The nanobody covers a surface of an Actinomycetes DUF4326 domain-containing protein where helices and their adjoining loops lie beside a stretch of strands. No binding has been measured: the structures are predictions, and every outcome is inferred from them.

The target sequence is: MTLIRPRRITRQRTRGWRKPAAAVIVDRTSRWGNPFTVAAALAASEDQARALCREQYRRWITEAVPGQPDVLGSGRRTFDRRWVRAHLHELRGRVLCCPCPAGSPCHADVLGELADLCA

The starting nanobody, which is the initial working design, is: QVQLAESGGGLVQAGGSLRLSCAASGRTSGIYEMGWFRQAPGKERDFVAGILVGSGSTYYADSVKGRFTITRDNYKNTLYLQMDSLKPEDTAVYYCKGLAPDSETGFLYHVWGQGTLVTVSS

Predicted structure:
Amino acid sequence: MTLIRPRRITRQRTRGWRKPAAAVIVDRTSRWGNPFTVAAALAASEDQARALCREQYRRWITEAVPGQPDVLGSGRRTFDRRWVRAHLHELRGRVLCCPCPAGSPCHADVLGELADLCA
Amino acid sequence: QVQLAESGGGLVQAGGSLRLSCAASGRTSGIYEMGWFRQAPGKERDFVAGILVGSGSTYYADSVKGRFTITRDNYKNTLYLQMDSLKPEDTAVYYCKGLAPDSETGFLYHVWGQGTLVTVSS
């Protein structure tokens, strides 16, 4: 039996914090980032906005809605769902690191779920 | 380009009902989210209700839950807000908003309508 460890950790900004060497950064500084931002979400609260962003990411990355673009831009970066799908196997078993608070909805949940389904 | 145009605002007595419409035109097939916001005099724009295009999932501000209903007609590309049990504090300019990708760059952008005034009298 392997030790139980979190699938996801919060990237801290506190002095001295370091990302575990085995963790993967999946925030918007990487190609794993979510183009749907909390600031752009049409929501009543921050937690609702995070849930909307996760759902939008899920539908986009899984191609649940026909005709959506493969490449979306947000902020200063573009994100390509084809690249993400081709590389999901690299996330299997890895801890995913993002700035979202622990317990809050995050697209990292989607990435982890999809990566664990890879053969 | 997506463009939004609201209609259906007006004067109504407290306890009454109104239905707002937001007609979307242009490249409407790319819209990801639509919603309603409102701005009372001297206040900031506040979220009222939203809908995820495709899934049809809806979300409401606490102040309107149970009284307002958001729906979308995909064939007409029209968003609706049914407002029941209206109160004087619902008086505001109501705005339609959408989230869509730029057709050339893929960058997500917001589009706003010009607003429609709802006045609820005592």

Residues are numbered sequentially along each chain, without an antibody scheme. Every mutation is in the binder, and each candidate is made from and compared with the working design, the best so far.

The first candidate changes G to L at position 106, in CDR3, where the glycine makes a backbone-to-backbone hydrogen bond with target G73. Predicted affinity rises sharply, and this becomes the working design. The leucine keeps that bond and rests against target P69 and V71, while binder L52 gains contact with target R59. Covering nonpolar surface beside the paired backbones probably accounts for the gain.

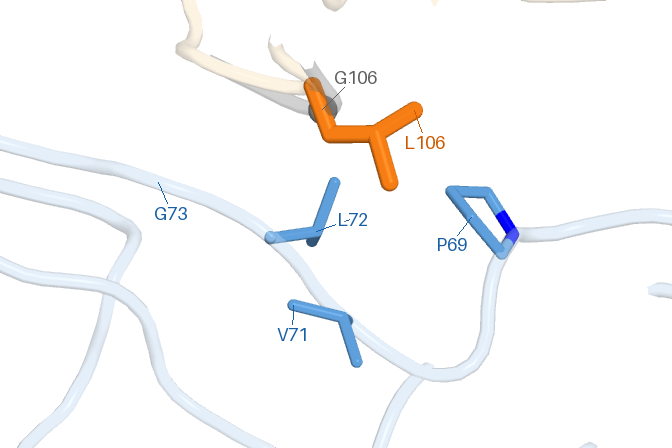
G to L at position 106, with the old residue in gray, the new in orange, and target P69, V71, L72 and G73 in blue. Only one of the repeated predictions is pictured each time, with dashes for its possible hydrogen bonds; the description keeps to bonds found in a majority of the models.

Next, G to E at position 54 is paired with H to I at position 110. The CDR2 glycine only grazes target R59, while the CDR3 histidine touches target A40 and hydrogen-bonds to its backbone. The pair is predicted to be harmless but no improvement, and is not kept. E54 reaches target V65, I110 stays against A40, and binder K97 takes over the bond to A40. Binder L52 and V53 lose their contacts with R59, so gains and losses may cancel.

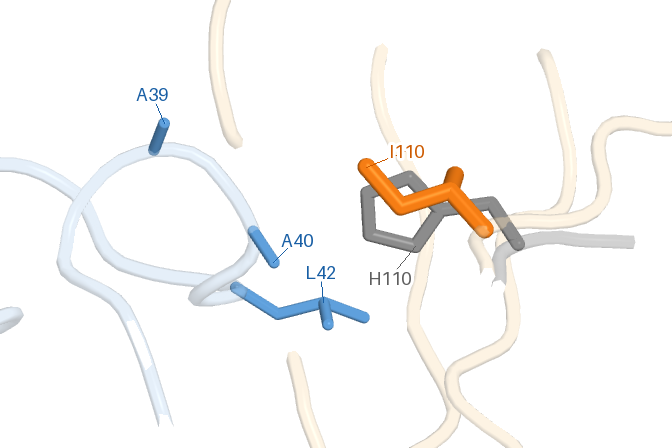
H to I at position 110, beside target A39, A40 and L42.

The mutation F to I at position 107 replaces a CDR3 ring lying across target G73, S74, R77 and T78. It is expected to hurt greatly. The binder can no longer be placed reliably, which suggests that a smaller, branched side chain cannot cover these strands as the flat ring does.

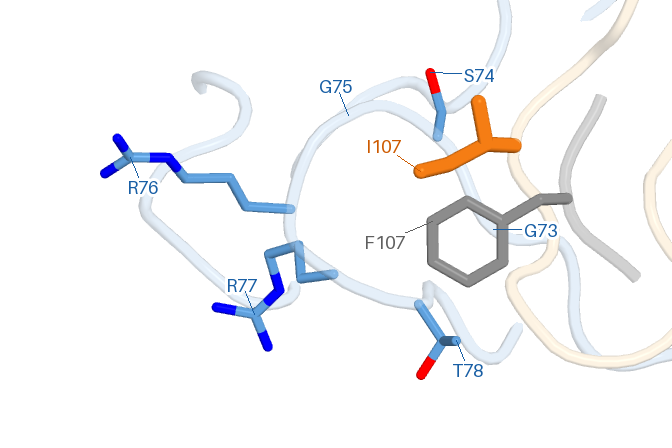
F to I at position 107, overlaid on the working design's pose beside target G73 through T78.

Another candidate makes G to Q at position 54, the glycine at the fringe of target R59. Predicted affinity falls steeply. Like glutamate before it, glutamine meets target V65 while binder L52 and V53 let go of R59. Since the glutamate candidate also carries a second mutation, these similar contacts leave the difference unexplained.

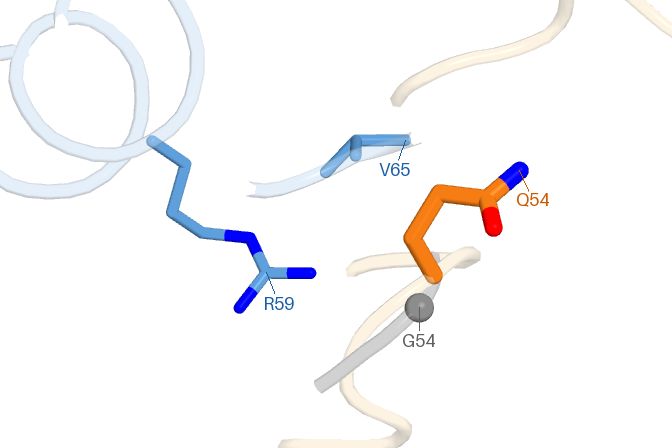
G to Q at position 54, with target R59 and V65.

E to V at position 33 comes together with Y to Q at position 59. In CDR1, E33 touches target L42, L52 and Q56, hydrogen-bonding to Q56 and the L42 backbone; in CDR2, Y59 leans on target Q48 and L52. This candidate is expected to be a much weaker binder, and its position on the target is uncertain. Either valine's lack of side-chain hydrogen bonds or the missing ring could be responsible.

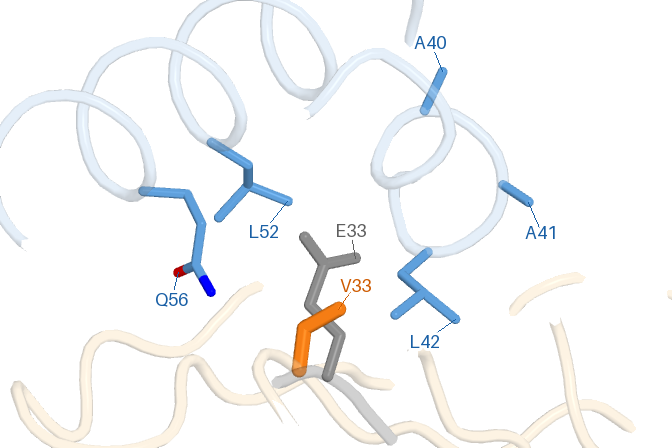
E to V at position 33, among target L42, L52 and Q56.

Within CDR2, G to I at position 50 is combined with L to Y at position 52. G50 brushes target L42, and binder L52 sits against the target helix at L52, E55, Q56 and R59. The combination is predicted to be very harmful. No dependable arrangement emerges; both mutations add bulk, so crowding is plausible at either site.

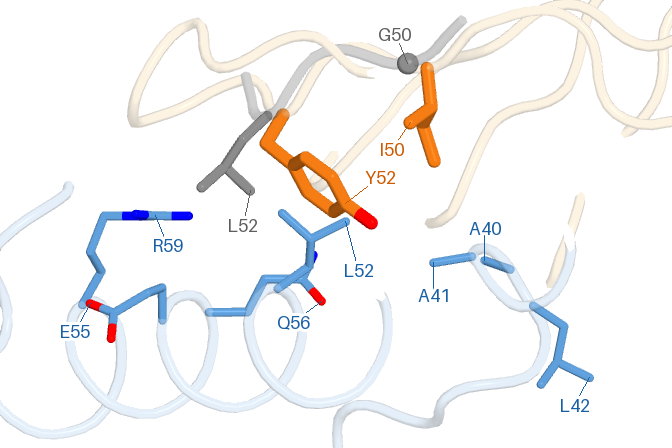
G to I at position 50 and L to Y at position 52, facing target L42, L52, E55, Q56 and R59.

G to D at position 50 alters only the glycine that skims target L42. It is predicted to diminish binding greatly. The model is too uncertain to give new contacts, but a carboxylate beside leucine would probably lack both room and a polar partner.

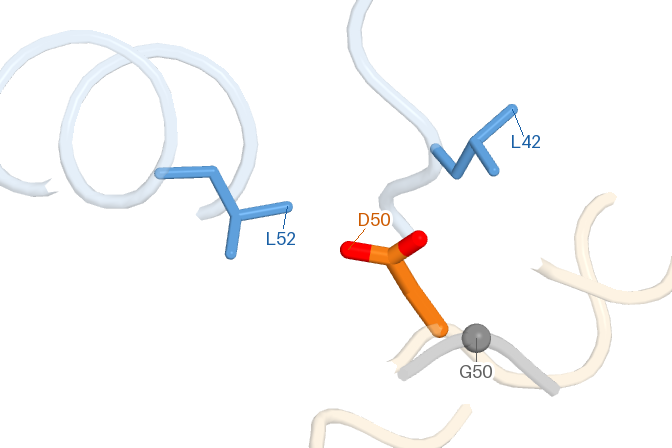
G to D at position 50, near target L42 and L52.

The next candidate carries Y to I at position 32 and Y to A at position 59. Y32, in CDR1, contacts target F36, Q68 and L72, while Y59 covers target Q48 and L52. Predicted affinity falls. I32 keeps F36 and adds packing and a backbone hydrogen bond with target Q56, but gives up Q68 and L72; A59 retains only Q48. Binder S55 and S57 gain bonds to target E55, while binder E33 loses its bond to Q56 and V53 its bond to target R59. The new contacts apparently do not repay the lost aromatic coverage.

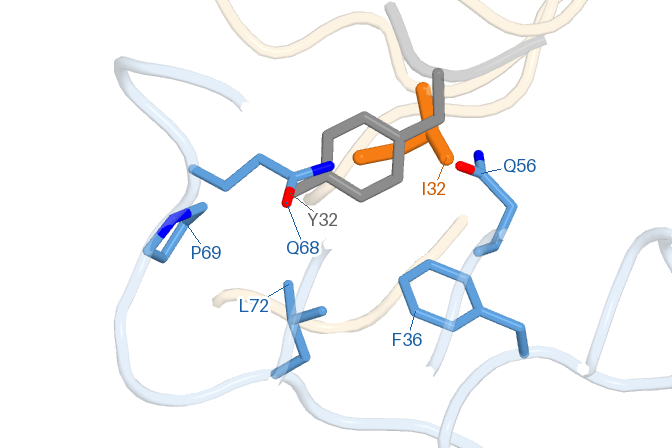
Y to I at position 32, with target F36, Q56, Q68 and L72.

Y to F at position 32 is then joined to L to Y at position 52, changing the ring against target F36, Q68 and L72 and the leucine against the target helix. The pair is expected to hurt badly, and yields no trustworthy complex. Tyrosine at 52 has now appeared in two poor candidates, which casts suspicion on it without isolating it.

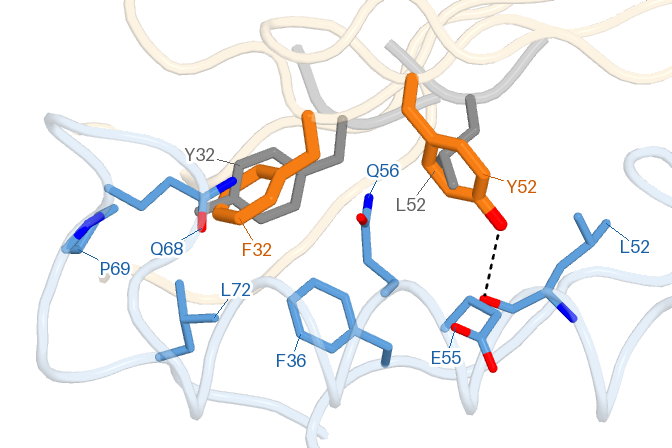
Y to F at position 32 and L to Y at position 52, with target F36, L52, E55, Q56, Q68 and L72.

L to F at position 52 is made alone, at the leucine touching target L52, E55, Q56 and R59. Predicted affinity drops a long way, and the binding geometry is unresolved. An aromatic ring is probably too large or rigid for this spot on the helix, a reading that also fits both tyrosine candidates.

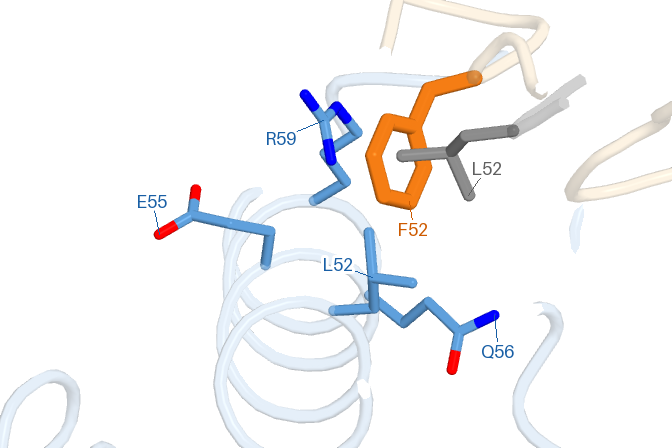
L to F at position 52, against target L52, E55, Q56 and R59.

E to M at position 33 accompanies L to G at position 106. The glutamate hydrogen-bonds to target L42 and Q56, and the leucine covers target P69 and V71. A far weaker binder is expected. M33 touches target A41, L42 and L52 without those bonds, and G106 keeps only its backbone bond to target G73. Undoing the earlier gain at 106 may be explanation enough, so methionine's own effect is unknown.

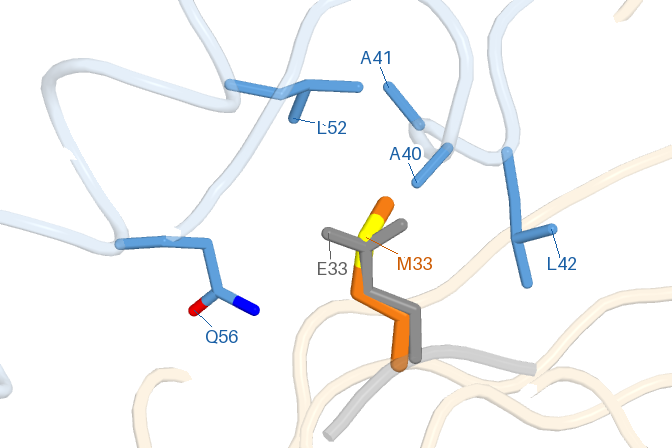
E to M at position 33, beside target A41, L42, L52 and Q56.

Y to F at position 59 and L to I at position 106 change the ring on target Q48 and L52 and the leucine on target P69 and V71. Together they are predicted to be strongly harmful. F59 keeps its partners and adds target L42 and A43, while I106 trades P69 for target L72, and binder L52 parts from target R59. Isoleucine's branching near the backbone may fit less well, but the contacts do not explain so large a loss.

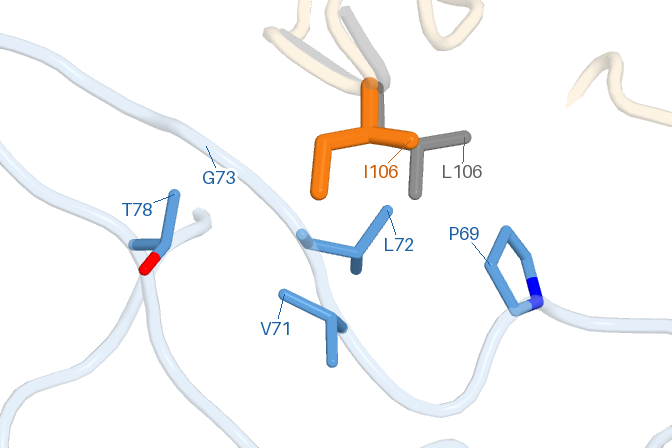
L to I at position 106, with target P69, V71, L72 and G73.

S to D at position 29 is tried with G to S at position 54. S29, in CDR1, has no lasting target contact, and G54 scarcely reaches target R59. The pair is predicted to boost binding, and both mutations enter the working design. S54 touches target V65 and hydrogen-bonds to R59 through both backbone and side chain, replacing the R59 contacts of binder L52 and V53. D29 still has no steady partner, so the small polar serine is the likelier cause, though it is never tested alone.

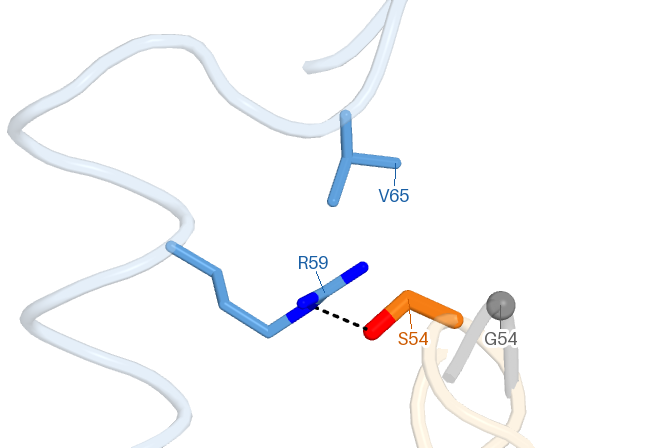
G to S at position 54, next to target R59 and V65.

The following candidate has Y to R at position 32 and Y to Q at position 59. Y32 lies against target F36, Q68 and L72; Y59 meets target Q48 and L52 and now also bonds to the target L42 backbone. Predicted affinity falls heavily, with no reliable placement. Flexible, polar side chains are probably poor substitutes for rings on these partly hydrophobic patches.

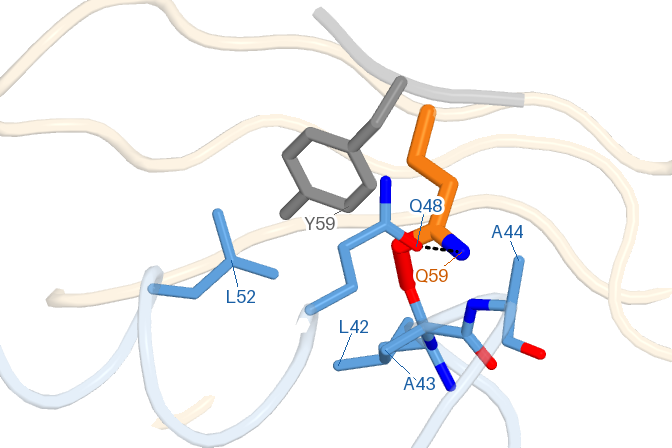
Y to Q at position 59, near target L42, Q48 and L52.

G to T at position 35 is coupled with H to D at position 110. G35 lightly touches target L42, and H110 rests on target A40 and bonds to its backbone. These mutations are expected to hurt severely. With the bound arrangement in doubt, crowding near L42 and an unpartnered charge near A40 both remain possible causes.

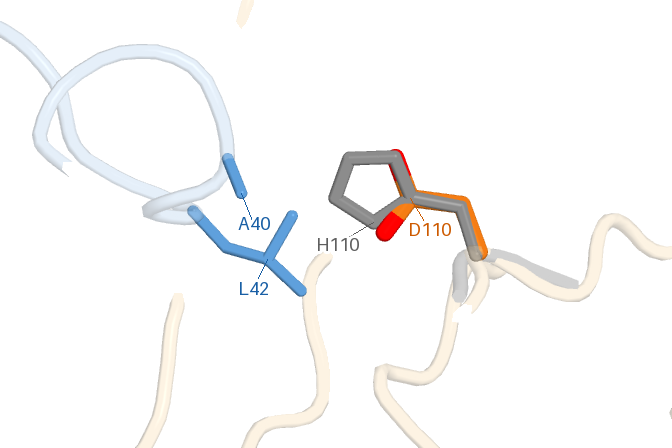
H to D at position 110, overlaid on the working design's pose beside target A40 and L42.

S to D at position 55 comes with F to V at position 107. The serine just reaches target R59, whereas the ring spans target G73, S74, R77 and T78. The candidate is predicted to bind far more weakly, and its contacts cannot be assigned. Losing the ring would match the isoleucine result at 107, although the aspartate may contribute.

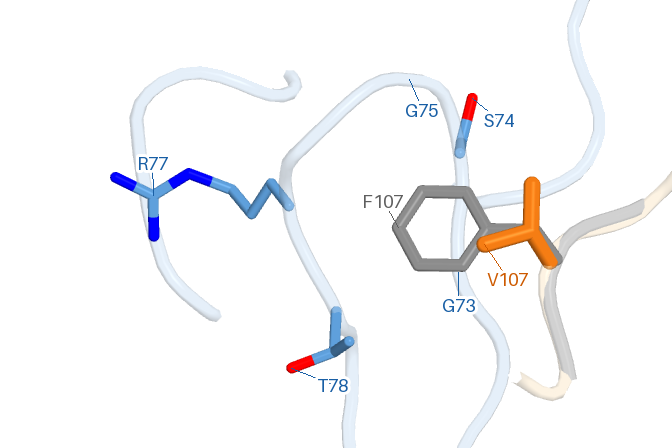
F to V at position 107, with target G73, S74, R77 and T78.

In CDR1, Y to F at position 32 is combined with E to Q at position 33. Y32 touches target F36, Q68 and L72, and E33 bonds to target Q56 and the L42 backbone. The pair is predicted to be helpful and joins the working design. F32 keeps the tyrosine's partners and adds target Q56 and W60. Q33 retains the L42 bond and touches target L52, but no longer bonds to Q56. Binder S54 leaves target V65 and, with S55, settles against target R59. A more deeply seated ring or the removal of a partly buried charge could explain the gain.

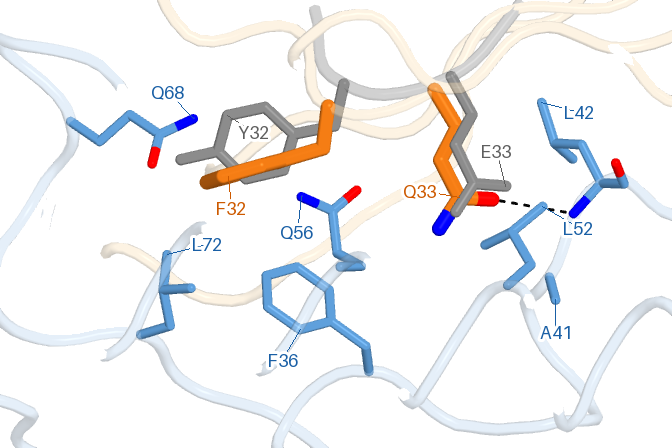
Y to F at position 32 and E to Q at position 33, among target F36, L42, L52, Q56, Q68 and L72.

F to W at position 32 is paired with G to A at position 98. F32 contacts target F36, Q56, W60, Q68 and L72, while G98, in CDR3, grazes target L42. Predicted affinity is about unchanged, and the working design stands. W32 gains target V65 and a hydrogen bond to Q68 but loses L72, perhaps an even trade, and A98 remains at the margin of L42.

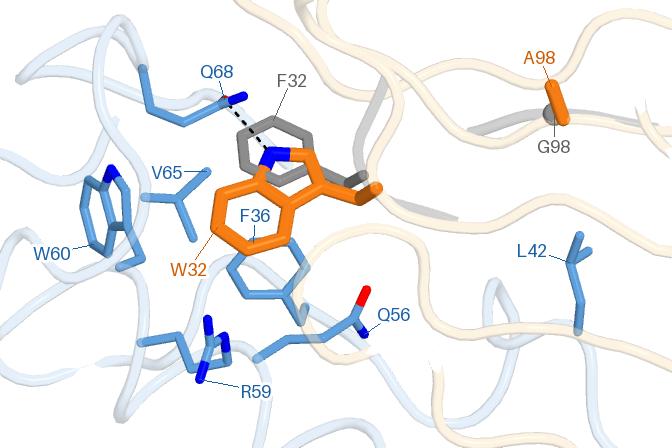
F to W at position 32 and G to A at position 98, with target F36, L42, W60, V65 and Q68.

The best design overall therefore carries D29, F32, Q33, S54 and L106. It is expected to be a much stronger binder than the start, and its interface is modelled with confidence.

Its sequence is: QVQLAESGGGLVQAGGSLRLSCAASGRTDGIFQMGWFRQAPGKERDFVAGILVSSGSTYYADSVKGRFTITRDNYKNTLYLQMDSLKPEDTAVYYCKGLAPDSETLFLYHVWGQGTLVTVSS

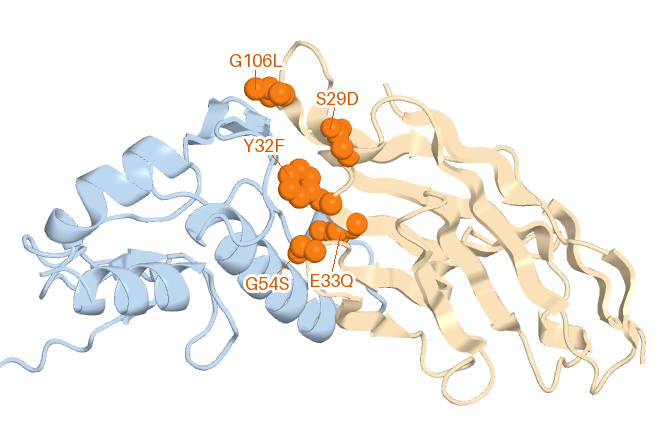
The whole final complex, with the target in pale blue, the binder in pale orange and the mutated side chains as orange spheres.

Along the target's strands, the predictions favor backbone pairing of binder positions 106 and 108 with target G73, leucine at 106 over target P69 and V71, and phenylalanine at 107. Near target F36 and W60, they favor an aromatic residue at binder position 32, best supported as phenylalanine alongside a glutamine at 33 that bonds to the target L42 backbone. Binder F37, F47 and K97, never varied, surround that leucine, while H110 holds target A40. Along the helix, the preferred binder residues are leucine at 52, tyrosine at 59, and a small hydrogen-bonding serine at 54 facing target R59.

The clearest things to avoid, each predicted to be harmful alone, are isoleucine at 107, phenylalanine at 52, aspartate at 50 and glutamine at 54. Paired mutations add more tentative warnings against stripping the rings from 32 and 59, putting nonpolar residues at 33, or assuming that a close relative can stand in for L106 or Y59.